# Fitting a helical minibinder to a nuclear transport factor 2 family protein

The site on this target, a nuclear transport factor 2 family protein from Cytophagales, posed a problem of mixed chemistry. Aliphatic and aromatic side chains lay beside aspartates, glutamines and exposed strand backbone. A binder had to cover the nonpolar surface while leaving the polar groups with partners, either its own or water.

Target sequence: MSTLEEIQLVEQRLREAMLGSNIEELDALLSDELLVTGPDGKLVGKADDLAAHRTGIVRIESMVPQETIIKILPETAVVFALMAMQGFIQDQAFAGLYRYTRVWSRQTGNWQIVAAHISPAT

Starting binder sequence: SKKDEPFTPEQVVDAYGFAVFLLREAREKLEEAKGRGEDPEAAEERLLEEALRRLQGLIDALMAQ

The 65-residue binder met the target with an N-terminal loop and two helices. Each step made one change to the baseline, meaning the best design up to that point. All structures and outcomes were computed, so the effect of each change was inferred from prediction rather than measured.

## The N-terminal loop and the first helix

For Glu10Leu, early in the binder's first helix, predicted affinity was flat. Neither side chain made steady contact with the target, although the neighbouring binder Pro9 lost its contact with target Gly96. A nonpolar group generally pays off when it is buried, and this leucine apparently found little to cover. The starting design remained the baseline.

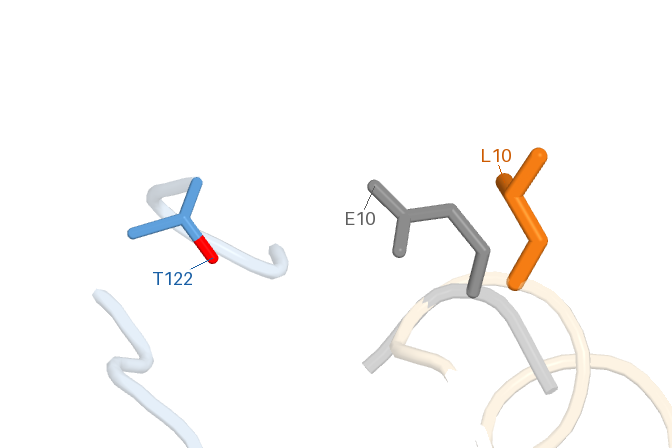
Glu10Leu near target Thr122, with the old side chain in gray, the new one in orange and the target in blue. Only one of the repeated predictions is pictured each time, with dashes for its possible hydrogen bonds; the text goes by what most predictions agree on, which may be fewer bonds.

With Glu5Ser, in the loop, the binder was predicted to hold the target much as before. Serine kept the hydrogen bond to target Gln92, which came from the binder's backbone and so needed no glutamate. Nearby, binder Phe7 gained contact with target Ile89 and lost a backbone hydrogen bond to target Ala95, among other shifts. The change was not kept.

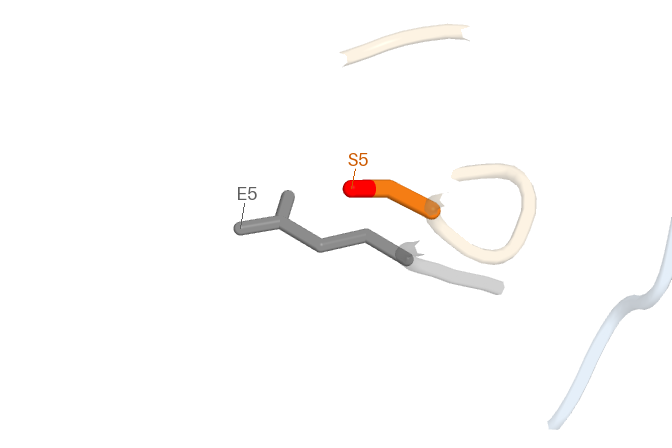
Glu5Ser, with no target residue close enough to be drawn.

Predicted binding deteriorated sharply after Ala15Trp, in the first helix. The alanine's methyl group had rested against target Ile89, whereas the tryptophan variant could not be placed on the target with confidence. The likely reason was that an indole ring needed far more room than this close approach allowed. Alanine stayed.

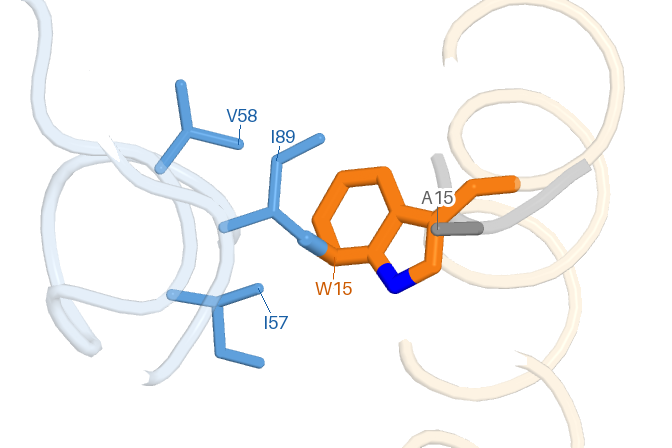
Ala15Trp with target Ile57, Val58 and Ile89.

One would expect the Gly17Ala variant to bind about as tightly as the baseline. At this first-helix position, both residues only grazed target Asp40. Alanine usually stabilizes a helix better than glycine does, but that brought no evident benefit here, and glycine was retained.

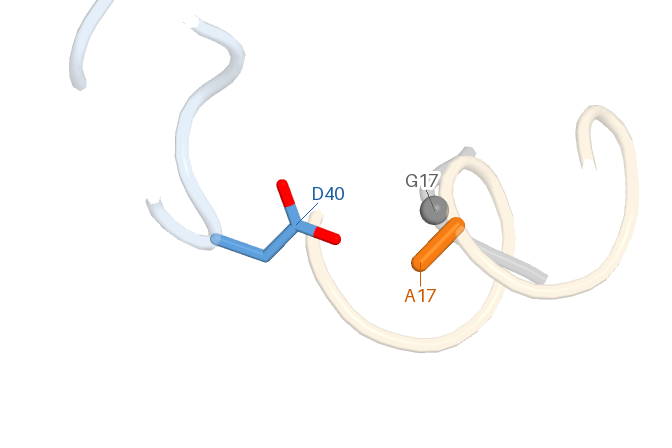
Gly17Ala beside target Asp40.

## The second helix and the loop

The Leu55Ser variant looked like a large setback in the prediction. From the second helix, leucine had lain against target Ile57 and Gln90; with serine, no reliable arrangement of the complex emerged. A short, polar side chain probably could not replace the leucine's nonpolar bulk, whether against the target or within the binder. The baseline kept its leucine.

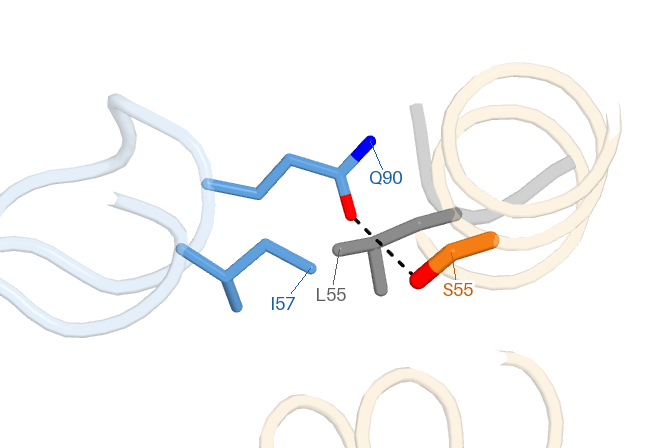
Leu55Ser with target Ile57 and Gln90.

Back in the loop, Glu5Gly left computed affinity level. The backbone hydrogen bond to target Gln92 survived even without a side chain. Binder Phe7 shifted its contacts as it had in the serine variant, and binder Pro9 lost touch with target Gly96 and Tyr98. The loop seemed able to rearrange at little cost, and the baseline stood.

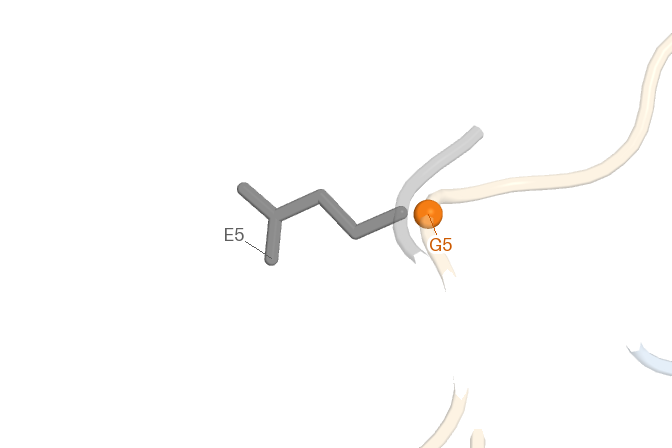
Glu5Gly, with no target residue near enough to appear.

With Thr8Lys, also in the loop, the prediction was that the binder might well bind just as before. Threonine and lysine each only brushed target Ala95. The added positive charge found no acidic partner on the target and presumably stayed in water, so threonine remained in the baseline.

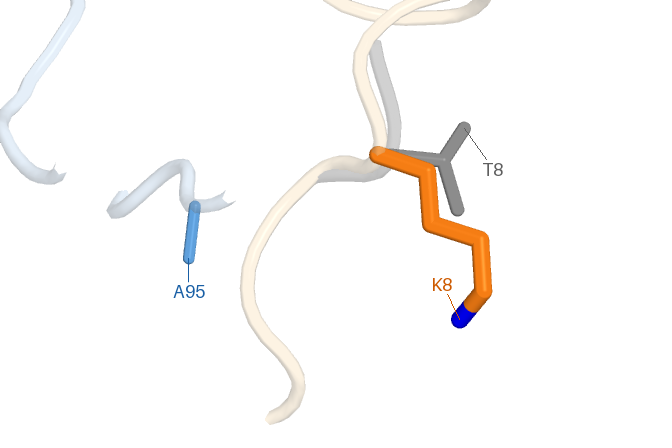
Thr8Lys next to target Ala95.

## The contact face of the first helix

Modelled binding after Tyr16Asn remained comparable. The tyrosine had leaned on target Val58, while the smaller asparagine scarcely reached Val58 and Ile89 of the target. Several loop contacts shifted too, including the loss of binder Phe7's contact with target Phe94. The contacts did not explain why these losses cost so little. Tyrosine was retained.

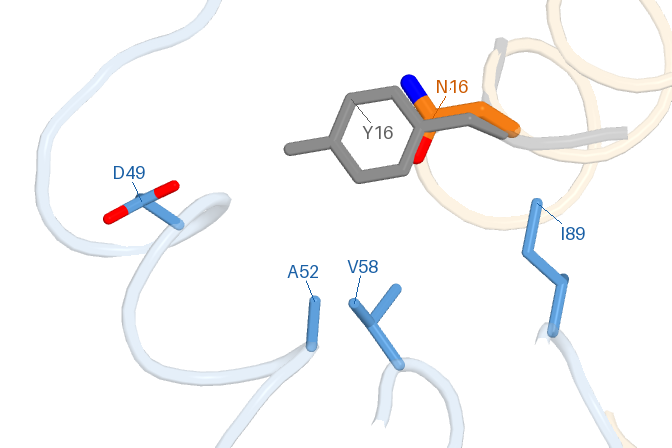
Tyr16Asn among target Asp49, Ala52, Val58 and Ile89.

One would expect Ala19Pro to make binding far weaker than the baseline's. Alanine had made only glancing contact with target Ile57, yet the proline variant had no dependable placement on the target. Proline lacks the amide hydrogen needed for helical hydrogen bonding, so it probably distorted the middle of a helix that carried many contact residues. The change was dropped.

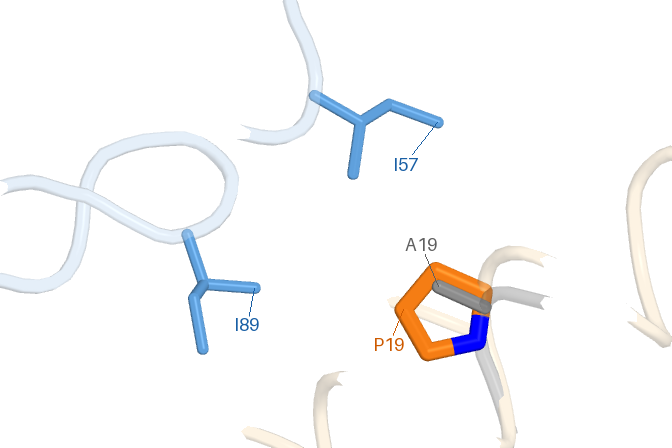
Ala19Pro with target Ile57 and Ile89.

The Val20Leu variant looked like an improvement in predicted binding, and it became the baseline. Valine had touched target Val44 and Asp48, whereas leucine settled against Val44 alone. The loop also gave up contacts, including binder Phe7's backbone hydrogen bond to target Ala95, so added contacts could not account for the gain. Leucine may have fitted the nonpolar target valine better, and it generally suits a helix better than a β-branched residue does.

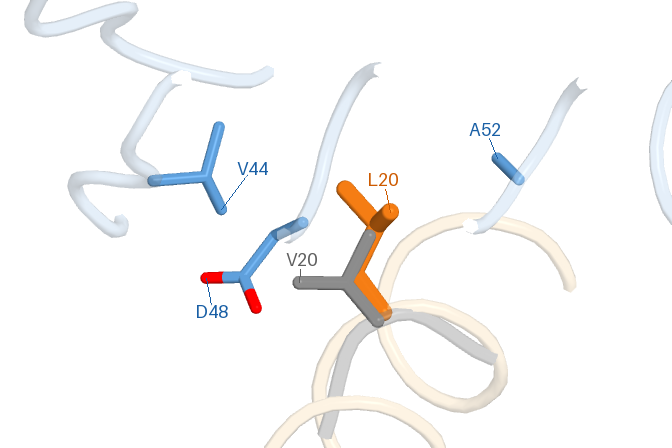
Val20Leu with target Val44, Asp48 and Ala52.

For Val13Trp, made on the baseline now carrying Leu20, predicted affinity went down. Valine had nestled among target Pro39, Asp40 and Pro120, and tryptophan kept only Pro39. Binder Phe7 and Pro9 recovered contacts with target Phe94, Ala95 and Gly96, but these did not make up the difference. The broad ring was probably a poor match for a spot that suited a compact side chain. Valine stayed.

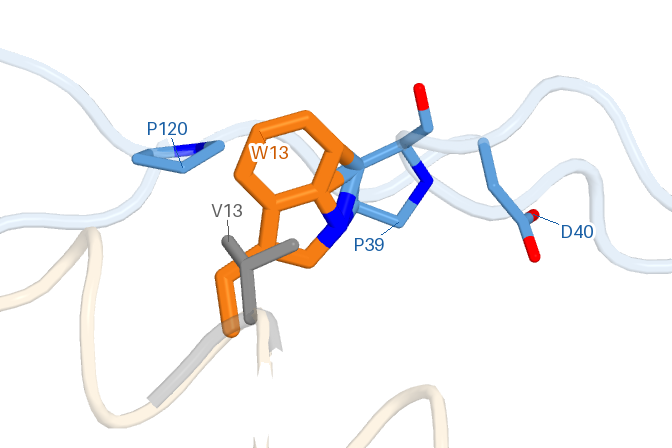
Val13Trp with target Pro39, Asp40 and Pro120.

## Around target Ile57

With Ala51Val, in its second helix, the binder was predicted to grip the target more avidly. Alanine had made no steady target contact, while valine just reached target Ile57. Elsewhere, binder Arg24 gained packing against target Asp48. The extra methyl groups may have filled space at the edge of the interface or adjusted how the helices sat together, though so light a contact left the cause uncertain. Val51 joined Leu20 in the baseline.

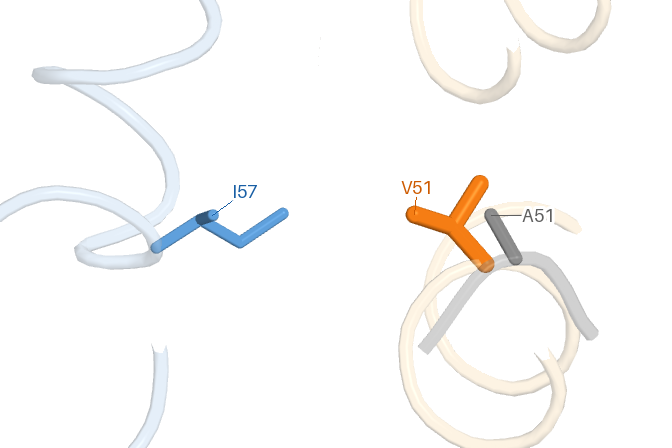
The binder's Ala51Val change beside target Ile57.

After Leu52Arg, one position further along, predicted binding was about the same. Leucine had rested on target Ile57. Arginine instead hydrogen-bonded to the backbone of target Thr55 and lay against target Gln90, to which its own backbone also made a hydrogen bond. Binder Ile59 meanwhile lost its contact with that glutamine. The new polar interactions appeared to offset the lost packing without exceeding it, and leucine was kept.

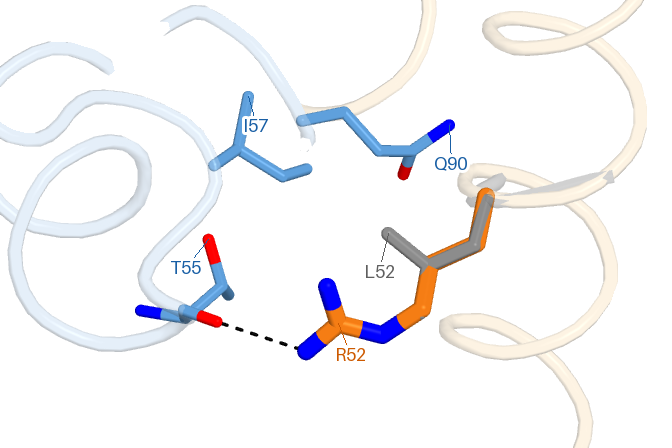
Leu52Arg with target Thr55, Ile57 and Gln90.

The Leu23Tyr variant would be expected to bind much more weakly than the baseline. From the first helix, leucine had fitted against Ala51, Ala52 and Ile57 of the target, a wholly nonpolar patch. Tyrosine yielded no trustworthy model of the complex. Its rigid ring was plausibly too long for the space, and its hydroxyl may have lacked a partner. The change was set aside.

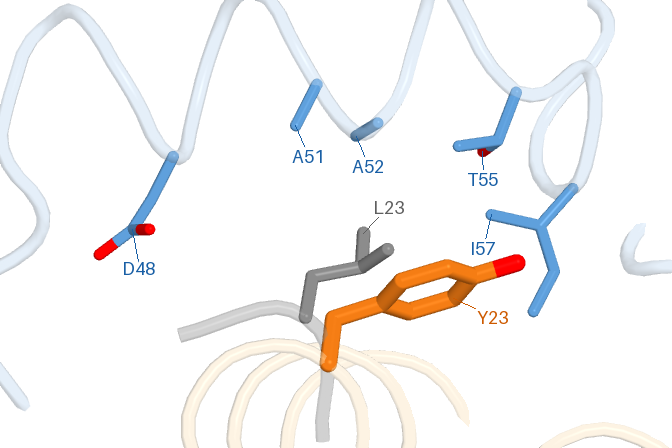
Leu23Tyr among target Asp48, Ala51, Ala52, Thr55 and Ile57.

## The margins of the interface

In predicted binding, Glu5Lys looked like a wash and was not adopted. The loop's backbone hydrogen bond to target Gln92 persisted, and binder Phe7 picked up contact with target Ile89. Serine, glycine and lysine had now each performed like glutamate, suggesting that neither size nor charge mattered much at this position.

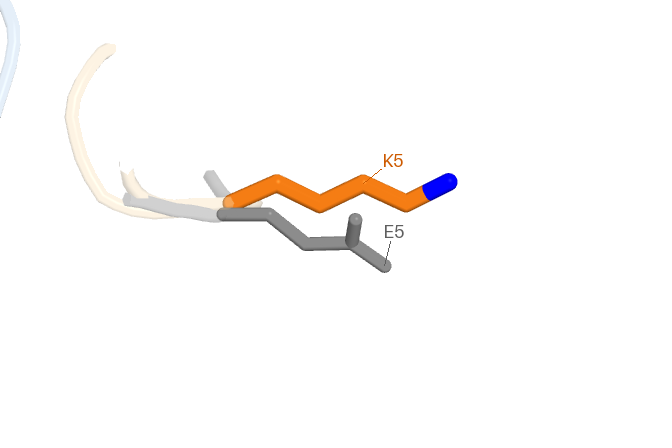
Glu5Lys, with no target residue within drawing range.

For the opposite charge reversal, Lys29Glu in the first helix, computed affinity was flat as well. Neither residue had a steady contact with the target, so either charge was probably accommodated by water. The baseline was unchanged.

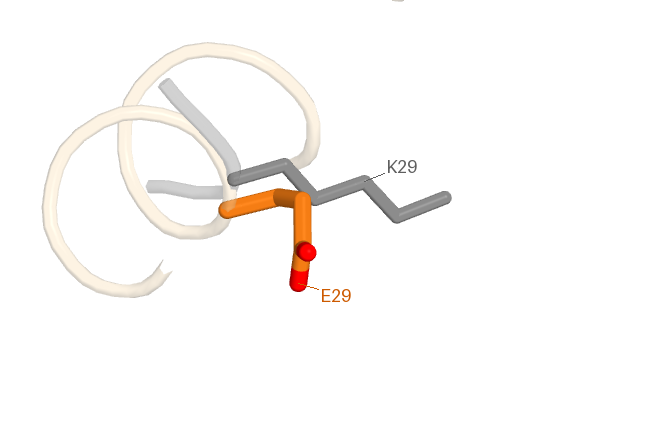
Lys29Glu, with no target residue close enough to be shown.

## Along the target strands from Ile89 to Tyr98

With Ile59Trp, late in the second helix, the binder was predicted to bind far less avidly. Isoleucine had sat against target Gln90 and Gln92. Tryptophan kept both, added target Ile89, and hydrogen-bonded to the backbone of target Ile89 and Gln90. However, binder Met63 lost its contact with target Gln92, and binder Arg24 lost its packing against target Asp48. The bulky ring may have made its local contacts at the expense of the wider fit, although the contacts alone did not explain so large a drop. Isoleucine stayed.

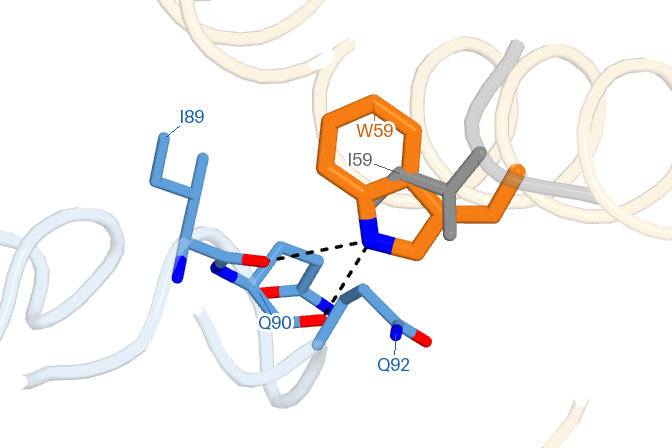
Ile59Trp with target Ile89, Gln90 and Gln92.

Predicted binding improved after Val12Ala, in the first helix, and the change was carried forward. Like valine, alanine touched target Phe94 and Tyr98. Around it, binder Phe7 regained its backbone hydrogen bond to target Ala95, and binder Pro9 came against target Gly96 and Tyr98. Contacts were lost between binder Val13 and target Asp40, and between binder Leu55 and target Ile57. The smaller side chain probably let the loop and the start of the helix settle closer to the strands, and alanine's preference for helices may also have helped.

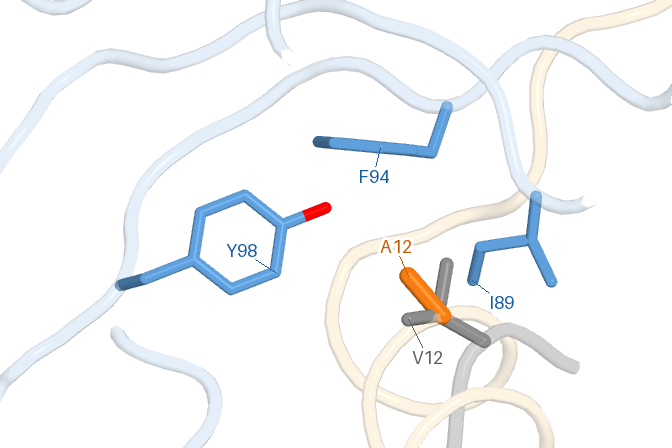
Val12Ala with target Ile89, Phe94 and Tyr98.

## The interface as a whole

The best design overall combined Val12Ala, Val20Leu and Ala51Val, and its predicted binding was far better than that of the start.

Final binder sequence: SKKDEPFTPEQAVDAYGFALFLLREAREKLEEAKGRGEDPEAAEERLLEEVLRRLQGLIDALMAQ

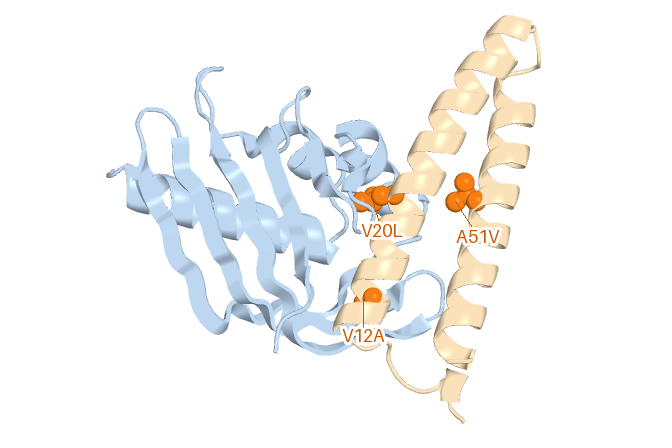
The whole final complex, with the target in pale blue, the binder in pale orange and the side chains that differ from the start as orange spheres.

In this confidently modelled complex, binder Phe7 paired its backbone with target Ala93 and Ala95, while binder Pro9, Ala12 and Val13 gathered around target Tyr98. Further along the first helix, binder Arg24 hydrogen-bonded to the backbone of target Leu43, and binder Arg27 formed a salt bridge with target Asp48. Binder Phe7, Pro9 and these arginines were never varied, so their roles rested on the structure alone.

The predictions favored nonpolar side chains of closely matched size. On the binder's first helix, that meant small alanines at 12 and 15, a compact valine at 13, and leucines at 20 and 23, facing target Val44 and the patch around target Ile57. On the second helix, it meant valine at 51, leucine at 55 and isoleucine at 59. Binder positions 5, 8, 10, 16, 17, 29 and 52 tolerated the alternatives tried without gaining from them. The predictions argued against large aromatic rings at binder positions 13, 15, 23 and 59, a small polar residue at 55, and proline in the middle of the first helix.